# An antibody Fv against a bacterial acetyltransferase

The binder covers a surface of this bacterial acetyltransferase formed by the N-terminal strand and its following loop, a neighbouring strand, and a lysine-bearing helix.

Target sequence: MISYKLGLEYINWSELFNLYEKVGLLRRFIENREFDKIQSAFQKSCKVVTAWDGEKLVGSCRMLSDSICYGAVFNVGVLPEYQKKSVGKGMMNLLLKGEENITIHLTSTFGNEDFYKKLGFKKHKTAYSKYPFESKYVED

Starting Fv: VH: EVQLQQSGAELVRAGSSVKMSCKASGYTFTGYAMNWVKQRPGQGLEWIGYIIPSYGTTKYNEKFKGKTTLTVDKSSSTAYMQLRSLTSEDSAVYFCAREILQDDIFMMDYWGQGTTLTVSS VL: DIQMTQTTSSLSASLGDRVTISCRASQDISNYLNWYQQKPDGTVSLLIYYASKLHSGVPSRFSGSGSGTDYSLTISNLEQEDIATYFCQQNKNGVLTFGGGTKLEIK

Predicted complex (target, then binder):
């Protein structure tokens, strides 16, 4: 049975870093061993949700928000062996709970667009992103 | 074992305020939202709202907005509910209940024993 | 708000009976429905979640069914400890509402 928790109090940071390494998110920070920066980013998030199989961390995601107008979802990751078991849906349901009155943005990785569409997200017609490096997720 | 221990019965005058408590044990208090529920005889159960202890964020049923304030003390694993401007309509049993998410639905899996509030004129 | 209606407020039955308690929502709630039991001493426990799933530790004589707007809780082989009031509760839209409750008594 998968359980979902709010907050940072239960996080073993090494386990969280291993999760994101396996999922392929936050790669630049992990490869440069900038784990303190990852921890700081989570500590600055207005909401963090983690997913657990017993005591094993199997998923994680976070939201930045002013809690008035806008929020942004980042780093939605589920261990490969737990994908397609509704873990991502459960994390997002808890993350979005009570956020019905703000505009929430995110970007999907390739191949995961339908997951977010089923959660009620729609494609943004005028979205723009500025990356501090070359990225396959933007066009000229 | 998960336990939610609520404060004792209150007898208070109309027009005053009251603050009741719900002390959690047997689980990590900050990991789960805490709901509050009102029960008047013959009226069944009414949801008041919830608080997320990790972040202090609240959501209220519109009927109770302005009447109630939900707070927590993370260091003591205790949730509080304050009711203000009391009337006889506020006489009821009040429950705290832990919320979990399982199989895409939220549910209240553990409830406190209830706090009886009697408002006198 | 989604209104939840339990039209039967009180029900009497004999030990060993099969009892069904009904709950109706004012609109489709897509099985986002839970059932709670309140014992005479005031103690509240979760019985059924997601319309039909049995909460851990709940006896198998309890079952839930229904869809859309119409839901039921069934107790087979009624026992003395089943004397309680039963409430349905919806959580479709994040604003929780309860039915008025059905008090079950043993003849």
């Amino acid at each position: 049975m998968i359980s979902y928790k709010l907050g940072l109090e239960y996080i073993n940071w090494s386990e969280l870093f291993n999760l994101y390494e396996k999922v392929g998110l936050l790669r630049r920070f992990i490869e440069n061993r900038e784990f303190d920066k990852i921890q700081s980013a989570f500590q600055k998030s207005c909401k963090v949700v983690t997913a657990w199989d017993g005591e094993k961390l199997v998923g994680s995601c976070r939201m930045l928000s002013d809690s008035i107008c806008y929020g942004a979802v980042f780093n939605v990751g589920v261990l490969p062996e737990y994908q397609k078991k509704s873990v991502g849906k459960g994390m997002m349901n808890l993350l979005l709970k009570g956020e019905e009155n703000i505009t929430i943005h995110l970007t999907s990785t390739f191949g995961n667009e339908d997951f977010y569409k089923k959660l009620g997200f729609k494609k943004h017609k005028t979205a723009y992103s500025k990356y501090p490096f070359e990225s396959k997720y933007v066009e000229d | 074992e998960v336990q939610l221990q609520q404060s004792g019965a209150e007898l208070v005058r109309a027009g005053s305020s009251v603050k009741m408590s719900c002390k959690a044990s047997g689980y990590t208090f900050t990991g789960y939202a805490m709901n509050w529920v009102k029960q008047r005889p013959g009226q069944g159960l009414e949801w008041i709202g919830y608080i997320i202890p990790s972040y202090g964020t609240t959501k209220y049923n519109e009927k109770f907005k302005g009447k109630t304030t939900l707070t927590v003390d993370k260091s003591s694993s205790t949730a509080y509910m304050q009711l203000r401007s009391l009337t006889s309509e506020d006489s009821a049993v009040y429950f705290c209940a832990r919320e979990i998410l399982q199989d895409d639905i939220f549910m209240m899996d553990y409830w406190g024993q209830g706090t009886t509030l009697t408002v006198s004129s | 708000d989604i209104q939840m209606t339990q039209t039967t407020s009180s029900l009497s039955a004999s030990l060993g009976d099969r009892v069904t308690i009904s709950c109706r929502a004012s609109q489709d709630i897509s099985n986002y429905l839970n059932w709670y039991q309140q014992k005479p001493d005031g103690t509240v426990s979760l019985l059924i979640y997601y319309a039909s799933k049995l909460h851990s530790g709940v006896p198998s004589r309890f079952s839930g069914s229904g869809s859309g707007t119409d839901y039921s809780l069934t107790i087979s082989n009624l026992e003395q400890e089943d004397i309680a009031t039963y409430f349905c509760q919806q959580n479709k839209n994040g604003v929780l509402t309860f039915g008025g409750g059905t008090k079950l008594e043993i003849k």

Numbering is sequential along each chain, without an antibody numbering scheme. All structures are computed, as is every verdict on whether a change strengthens, weakens or maintains binding. Each candidate is built from and compared with the incumbent, the best design so far.

## CDR-H1 and the target's N-terminal segment

The first candidate combines heavy-chain p.Phe29Met, p.Gly31Arg and p.Asp103Ser. Gly31 hydrogen-bonds backbone to backbone with target Leu6, while Phe29 and Asp103 have no stable contact. The result is a large predicted loss, with no reliable pose. Arginine may not fit where glycine lies against the target, although any of the changes could be responsible.

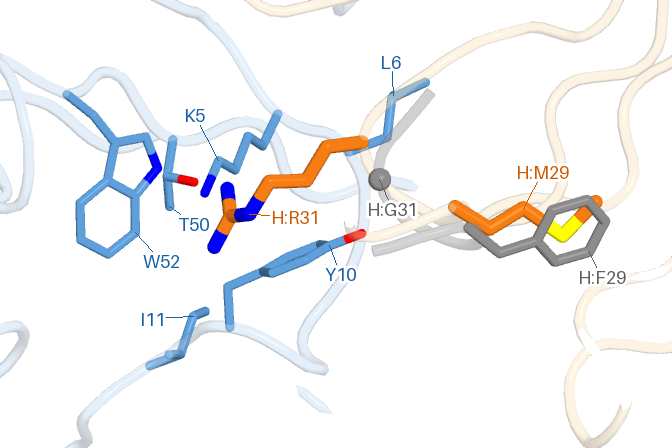
Heavy-chain p.Gly31Arg and p.Phe29Met, overlaid on the earlier pose near target Lys5, Leu6 and Tyr10, with old side chains gray, new ones orange and target residues blue. Dashes in these pictures mark polar contacts in a single prediction; some don't hold up in repeat predictions, and the text doesn't count them.

Heavy-chain p.Thr28Gln and p.Gln102Thr come next. Thr28 rests against target Tyr10 and shares a backbone hydrogen bond with it, and Gln102 touches target Met1. A predicted gain makes this the incumbent. Gln28 still lies against Tyr10 and also packs against and hydrogen-bonds to target Lys5, while Thr102 has no persistent partner. The longer, neutral amide plausibly suits the lysine, but this comparison cannot divide the credit.

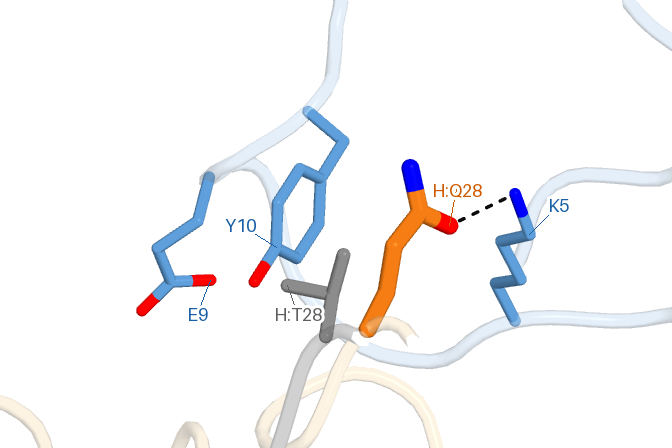
Heavy-chain p.Thr28Gln with target Lys5, Glu9 and Tyr10.

Heavy-chain p.Gly31Tyr and p.Ser54Arg replace the glycine paired with target Leu6 and a serine that hydrogen-bonds to the Leu6 backbone and target Glu9. Predicted binding suffers a large loss, and no dependable pose emerges. Both changes put bulk where small residues approach the target backbone, so crowding at either site is a likely cause.

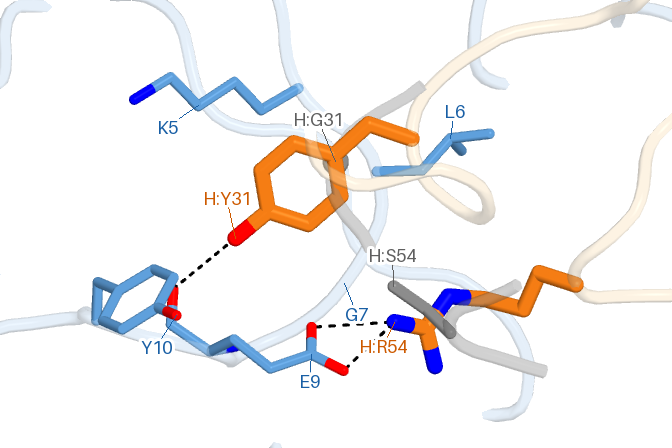
Heavy-chain p.Gly31Tyr and p.Ser54Arg with target Lys5, Leu6, Gly7, Glu9 and Tyr10.

Heavy-chain p.Thr30Ala trims a residue that, in the incumbent, leans on target Glu9. It brings a predicted gain and is carried forward. Ala30 touches both Glu9 and target Tyr10 and adds a backbone hydrogen bond to Tyr10. The smaller side chain probably lets the loops settle closer together.

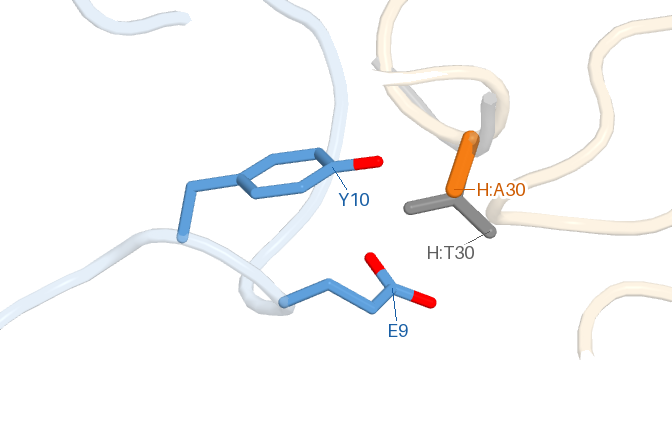
Heavy-chain p.Thr30Ala with target Glu9 and Tyr10.

## CDR-H3 and the target helix

Heavy-chain p.Met108Leu alters a residue with no lasting target contact. Predicted binding is essentially unchanged, and the incumbent stays. Leu108 also makes no stable contact, consistent with a conservative hydrophobic swap away from the interface.

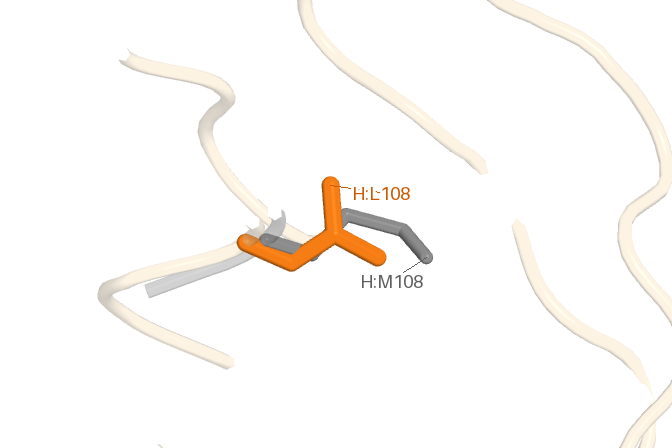
Heavy-chain p.Met108Leu, with no target residue near enough to draw.

The next candidate carries heavy-chain p.Leu101Ser, p.Asp104Thr and p.Ile105Thr. Leu101 sits against target Tyr4 and Gly90, Asp104 forms a salt bridge with target Lys89, and Ile105 has no regular partner. Together they give a predicted gain, and all three enter the incumbent.

Ser101 only grazes target Tyr4 and Leu94, Thr104 brushes target Asn93, and Thr105 stays clear. However, heavy-chain Asp103 now meets target Ser86 and makes backbone hydrogen bonds to Lys89 and Asn93. The loop seems to reseat along the helix, outweighing the lost salt bridge, though no single change can be credited.

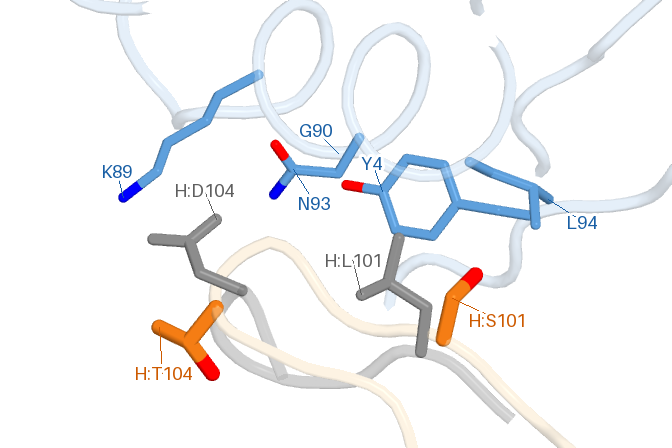
Heavy-chain p.Leu101Ser and p.Asp104Thr with target Tyr4, Lys89, Gly90, Asn93 and Leu94.

## Around target Lys5 and Lys47

Heavy-chain p.Gln28Arg replaces the amide that engages target Lys5 and Tyr10. The outcome is a large predicted loss. Arg28 retains the Tyr10 contacts but loses the hydrogen bond to Lys5 and places a positive charge near it, so repulsion is a likely contributor.

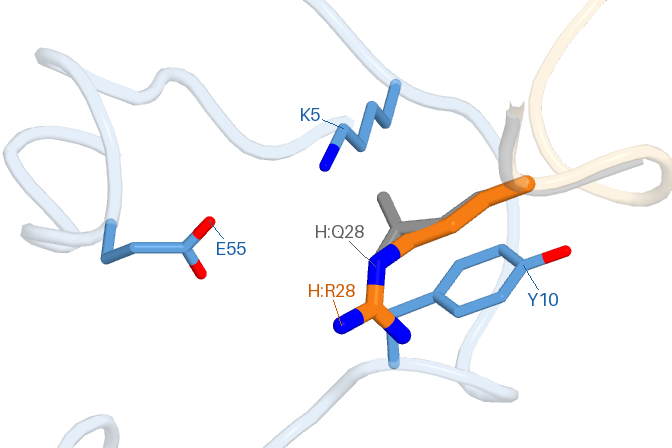
Heavy-chain p.Gln28Arg with target Lys5, Tyr10 and Glu55.

Heavy-chain p.Tyr55Thr is paired with light-chain p.Gly94Leu. Tyr55 lies across target Gly7, Cys46 and Lys47 and hydrogen-bonds to the backbone of target Val48, while light-chain Gly94 skims target Glu100. A large predicted loss follows, leaving no trustworthy pose. Threonine is probably too short to do the tyrosine's work, but the added leucine may also interfere.

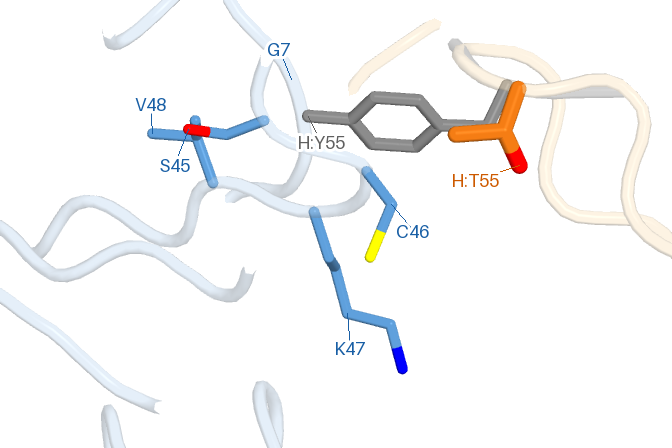
Heavy-chain p.Tyr55Thr, overlaid on the earlier pose, with target Gly7, Cys46, Lys47 and Val48.

Heavy-chain p.Tyr55Trp puts a larger ring into the same contacts. This candidate shows a predicted loss. Trp55 covers target Gly7, Cys46, Lys47 and Val48, but the hydrogen bond to Val48 disappears, as does that from heavy-chain Ser54 to target Leu6. More aromatic surface apparently cannot replace a well-placed hydroxyl.

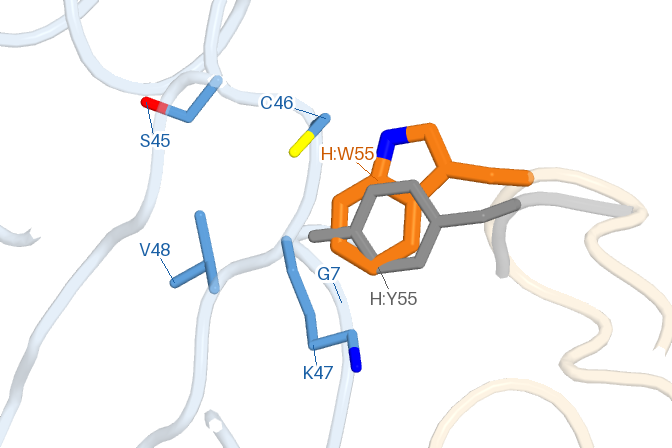
Heavy-chain p.Tyr55Trp with target Gly7, Cys46, Lys47 and Val48.

## The helix and the neighbouring strands

Heavy-chain p.Asp103Glu lengthens the acid that hydrogen-bonds to target Ser86 and has backbone bonds to target Lys89 and Asn93. The prediction is about level, so Asp103 remains. Glu103 keeps the packing against Ser86 and the bond to Asn93 but drops the other hydrogen bonds, suggesting that those are not critical here.

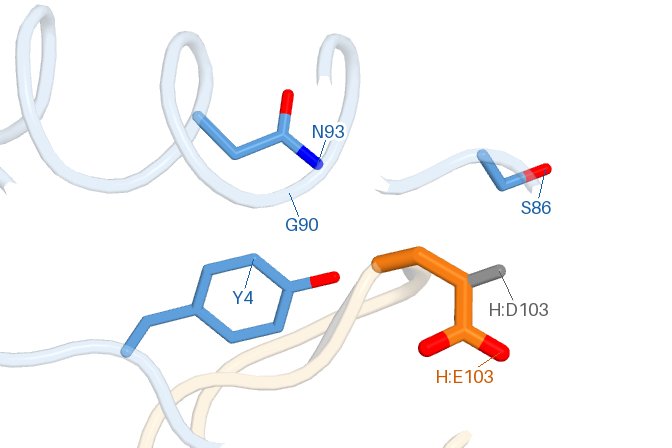
Heavy-chain p.Asp103Glu with target Tyr4, Ser86, Gly90 and Asn93.

Heavy-chain p.Tyr55Lys, p.Asp103Gly and p.Thr104Val together alter the ring beside target Lys47, the acid at target Ser86 and a light contact with target Asn93. They produce a large predicted loss. Lys55 reaches only target Cys46, Gly103 keeps only its backbone bond to Asn93, and Val104 still brushes Asn93. CDR-H1 also loses contacts with target Lys5 and Tyr10. Removing the ring may loosen the wider interface, though the CDR-H3 changes could share the blame.

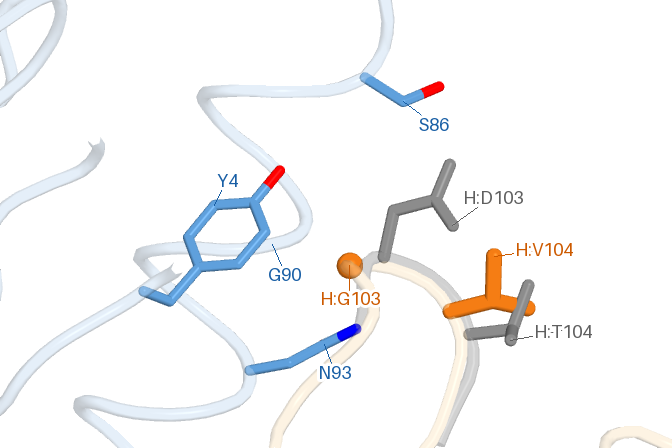
Heavy-chain p.Asp103Gly and p.Thr104Val with target Tyr4, Ser86, Gly90 and Asn93.

Another candidate joins heavy-chain p.Gln28Thr and p.Tyr55Arg with light-chain p.His55Tyr. Gln28 holds target Lys5 and Tyr10, Tyr55 spans target Gly7, Cys46, Lys47 and Val48, and light-chain His55 has no stable contact. The predicted loss is large, and the pose moves. Thr28 touches only Tyr10, Arg55 meets Cys46 and hydrogen-bonds to the target Ser45 backbone, and the new light-chain tyrosine finds no partner. Heavy-chain Phe29 and Ala30 release Tyr10. Weakening two anchors at once probably lets the binder slip.

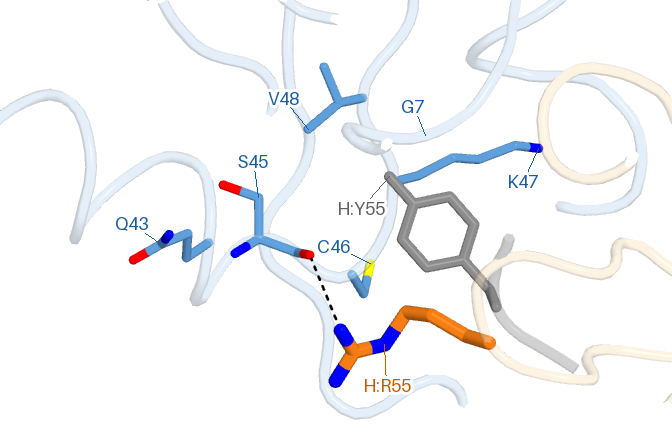
Heavy-chain p.Tyr55Arg with target Gly7, Ser45, Cys46, Lys47 and Val48.

Heavy-chain p.Tyr55Met alone exchanges the ring over target Gly7, Cys46 and Lys47, and its bond to Val48, for a flexible hydrophobic side chain. Here the prediction is a large loss. Met55 touches only Lys47. Heavy-chain Ser54 loses its hydrogen bonds to target Leu6 and Glu9, and heavy-chain Asp103 its bond to target Lys89. Since tryptophan costs less, both the flat ring and the hydroxyl appear to matter.

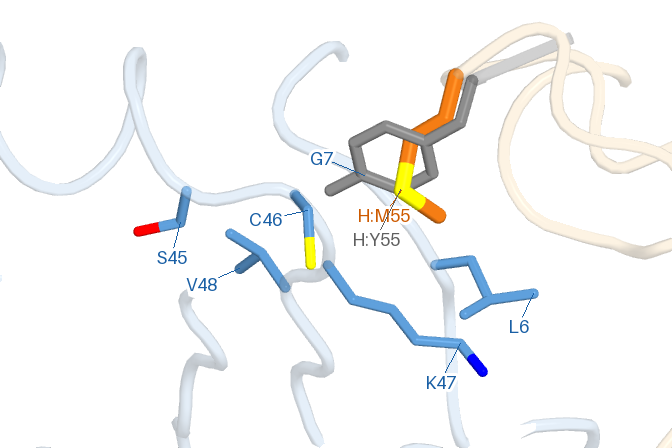
Heavy-chain p.Tyr55Met with target Leu6, Gly7, Cys46, Lys47 and Val48.

Heavy-chain p.Ala33Trp enlarges a residue that just reaches target Leu6. A large loss is predicted. Trp33 presses on Leu6 and target Lys97, but heavy-chain Tyr50 leaves Lys97, Ser54 loses its bond to Leu6, and Lys59 loses its salt bridge with target Glu100. The indole likely wedges CDR-H2 away from the target.

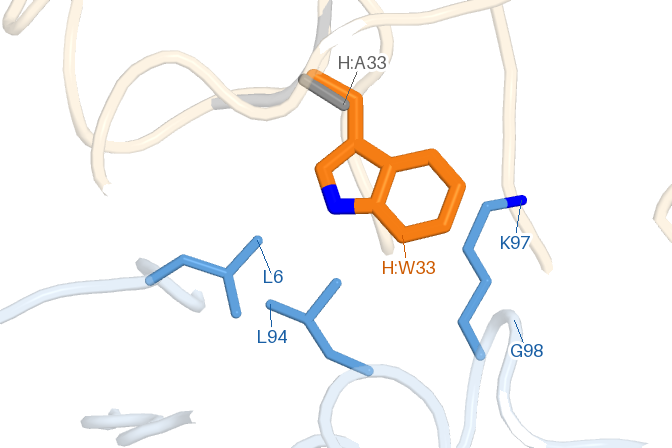
Heavy-chain p.Ala33Trp with target Leu6, Leu94, Lys97 and Gly98.

Heavy-chain p.Thr102Gln restores the starting residue where threonine now lightly touches target Tyr4, Gly90 and Asn93. The reversal gives a predicted loss. Gln102 finds no stable partner. Heavy-chain Ser101 gains packing against Tyr4 and Thr104 engages target Lys89 and Asn93, but Asp103 loses its packing against target Ser86 and its backbone bonds to the helix. Threonine may therefore help by shaping this version of the loop.

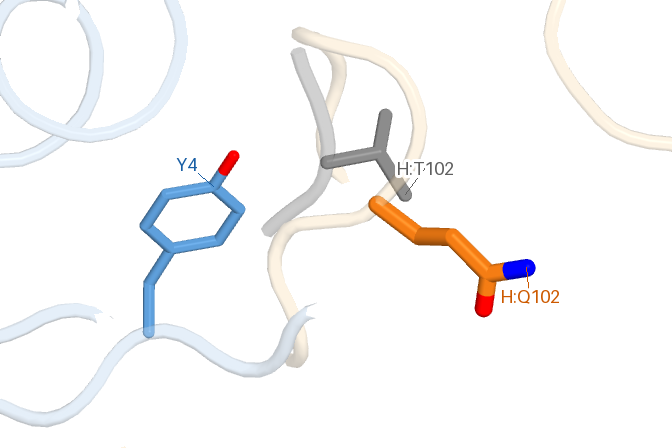
Heavy-chain p.Thr102Gln with target Tyr4.

## What the target wants from a binder

The best design overall carries heavy-chain p.Thr28Gln, p.Thr30Ala, p.Leu101Ser, p.Gln102Thr, p.Asp104Thr and p.Ile105Thr, with the light chain unchanged. It shows a large predicted gain over the start, and its interface is modelled with confidence.

Final Fv: VH: EVQLQQSGAELVRAGSSVKMSCKASGYQFAGYAMNWVKQRPGQGLEWIGYIIPSYGTTKYNEKFKGKTTLTVDKSSSTAYMQLRSLTSEDSAVYFCAREISTDTTFMMDYWGQGTTLTVSS VL: DIQMTQTTSSLSASLGDRVTISCRASQDISNYLNWYQQKPDGTVSLLIYYASKLHSGVPSRFSGSGSGTDYSLTISNLEQEDIATYFCQQNKNGVLTFGGGTKLEIK

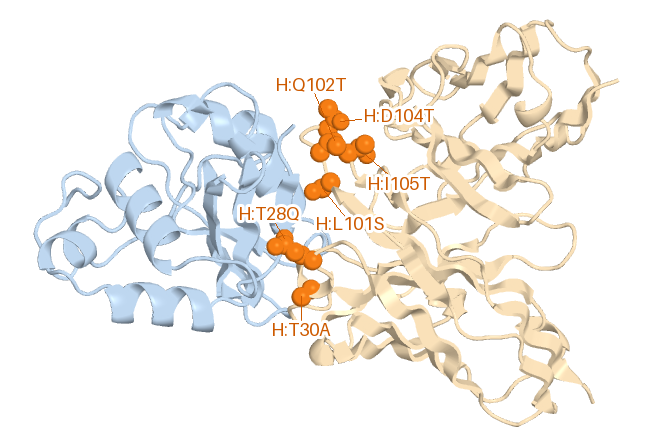
The final complex, with the target pale blue, the binder pale orange and side chains that differ from the start as orange spheres.

The predictions favor an interface carried by the heavy chain. Along target Lys5 to Tyr10, they favor a neutral amide at heavy-chain 28 and small residues at 30 and 33, which appear to allow close backbone hydrogen bonding. Heavy-chain Gly31 and Ser54 are best retained, though they were only altered in combinations. At heavy-chain 55 they favor tyrosine, whose ring covers target Gly7, Cys46 and Lys47 while it hydrogen-bonds to Val48.

Against the helix, they favor small polar CDR-H3 residues as a group, including Thr102, with either acid at 103. The modelled interface also keeps heavy-chain Tyr50 and Phe106 against target Lys97, and salt bridges from heavy-chain Glu99, Lys59 and Lys74 to target Lys97, Glu100 and Glu9 respectively, none of them tested directly. The predictions argue against positive charge beside target Lys5, bulk near target Leu6, and trading the tyrosine's ring and hydroxyl for hydrophobic contact alone.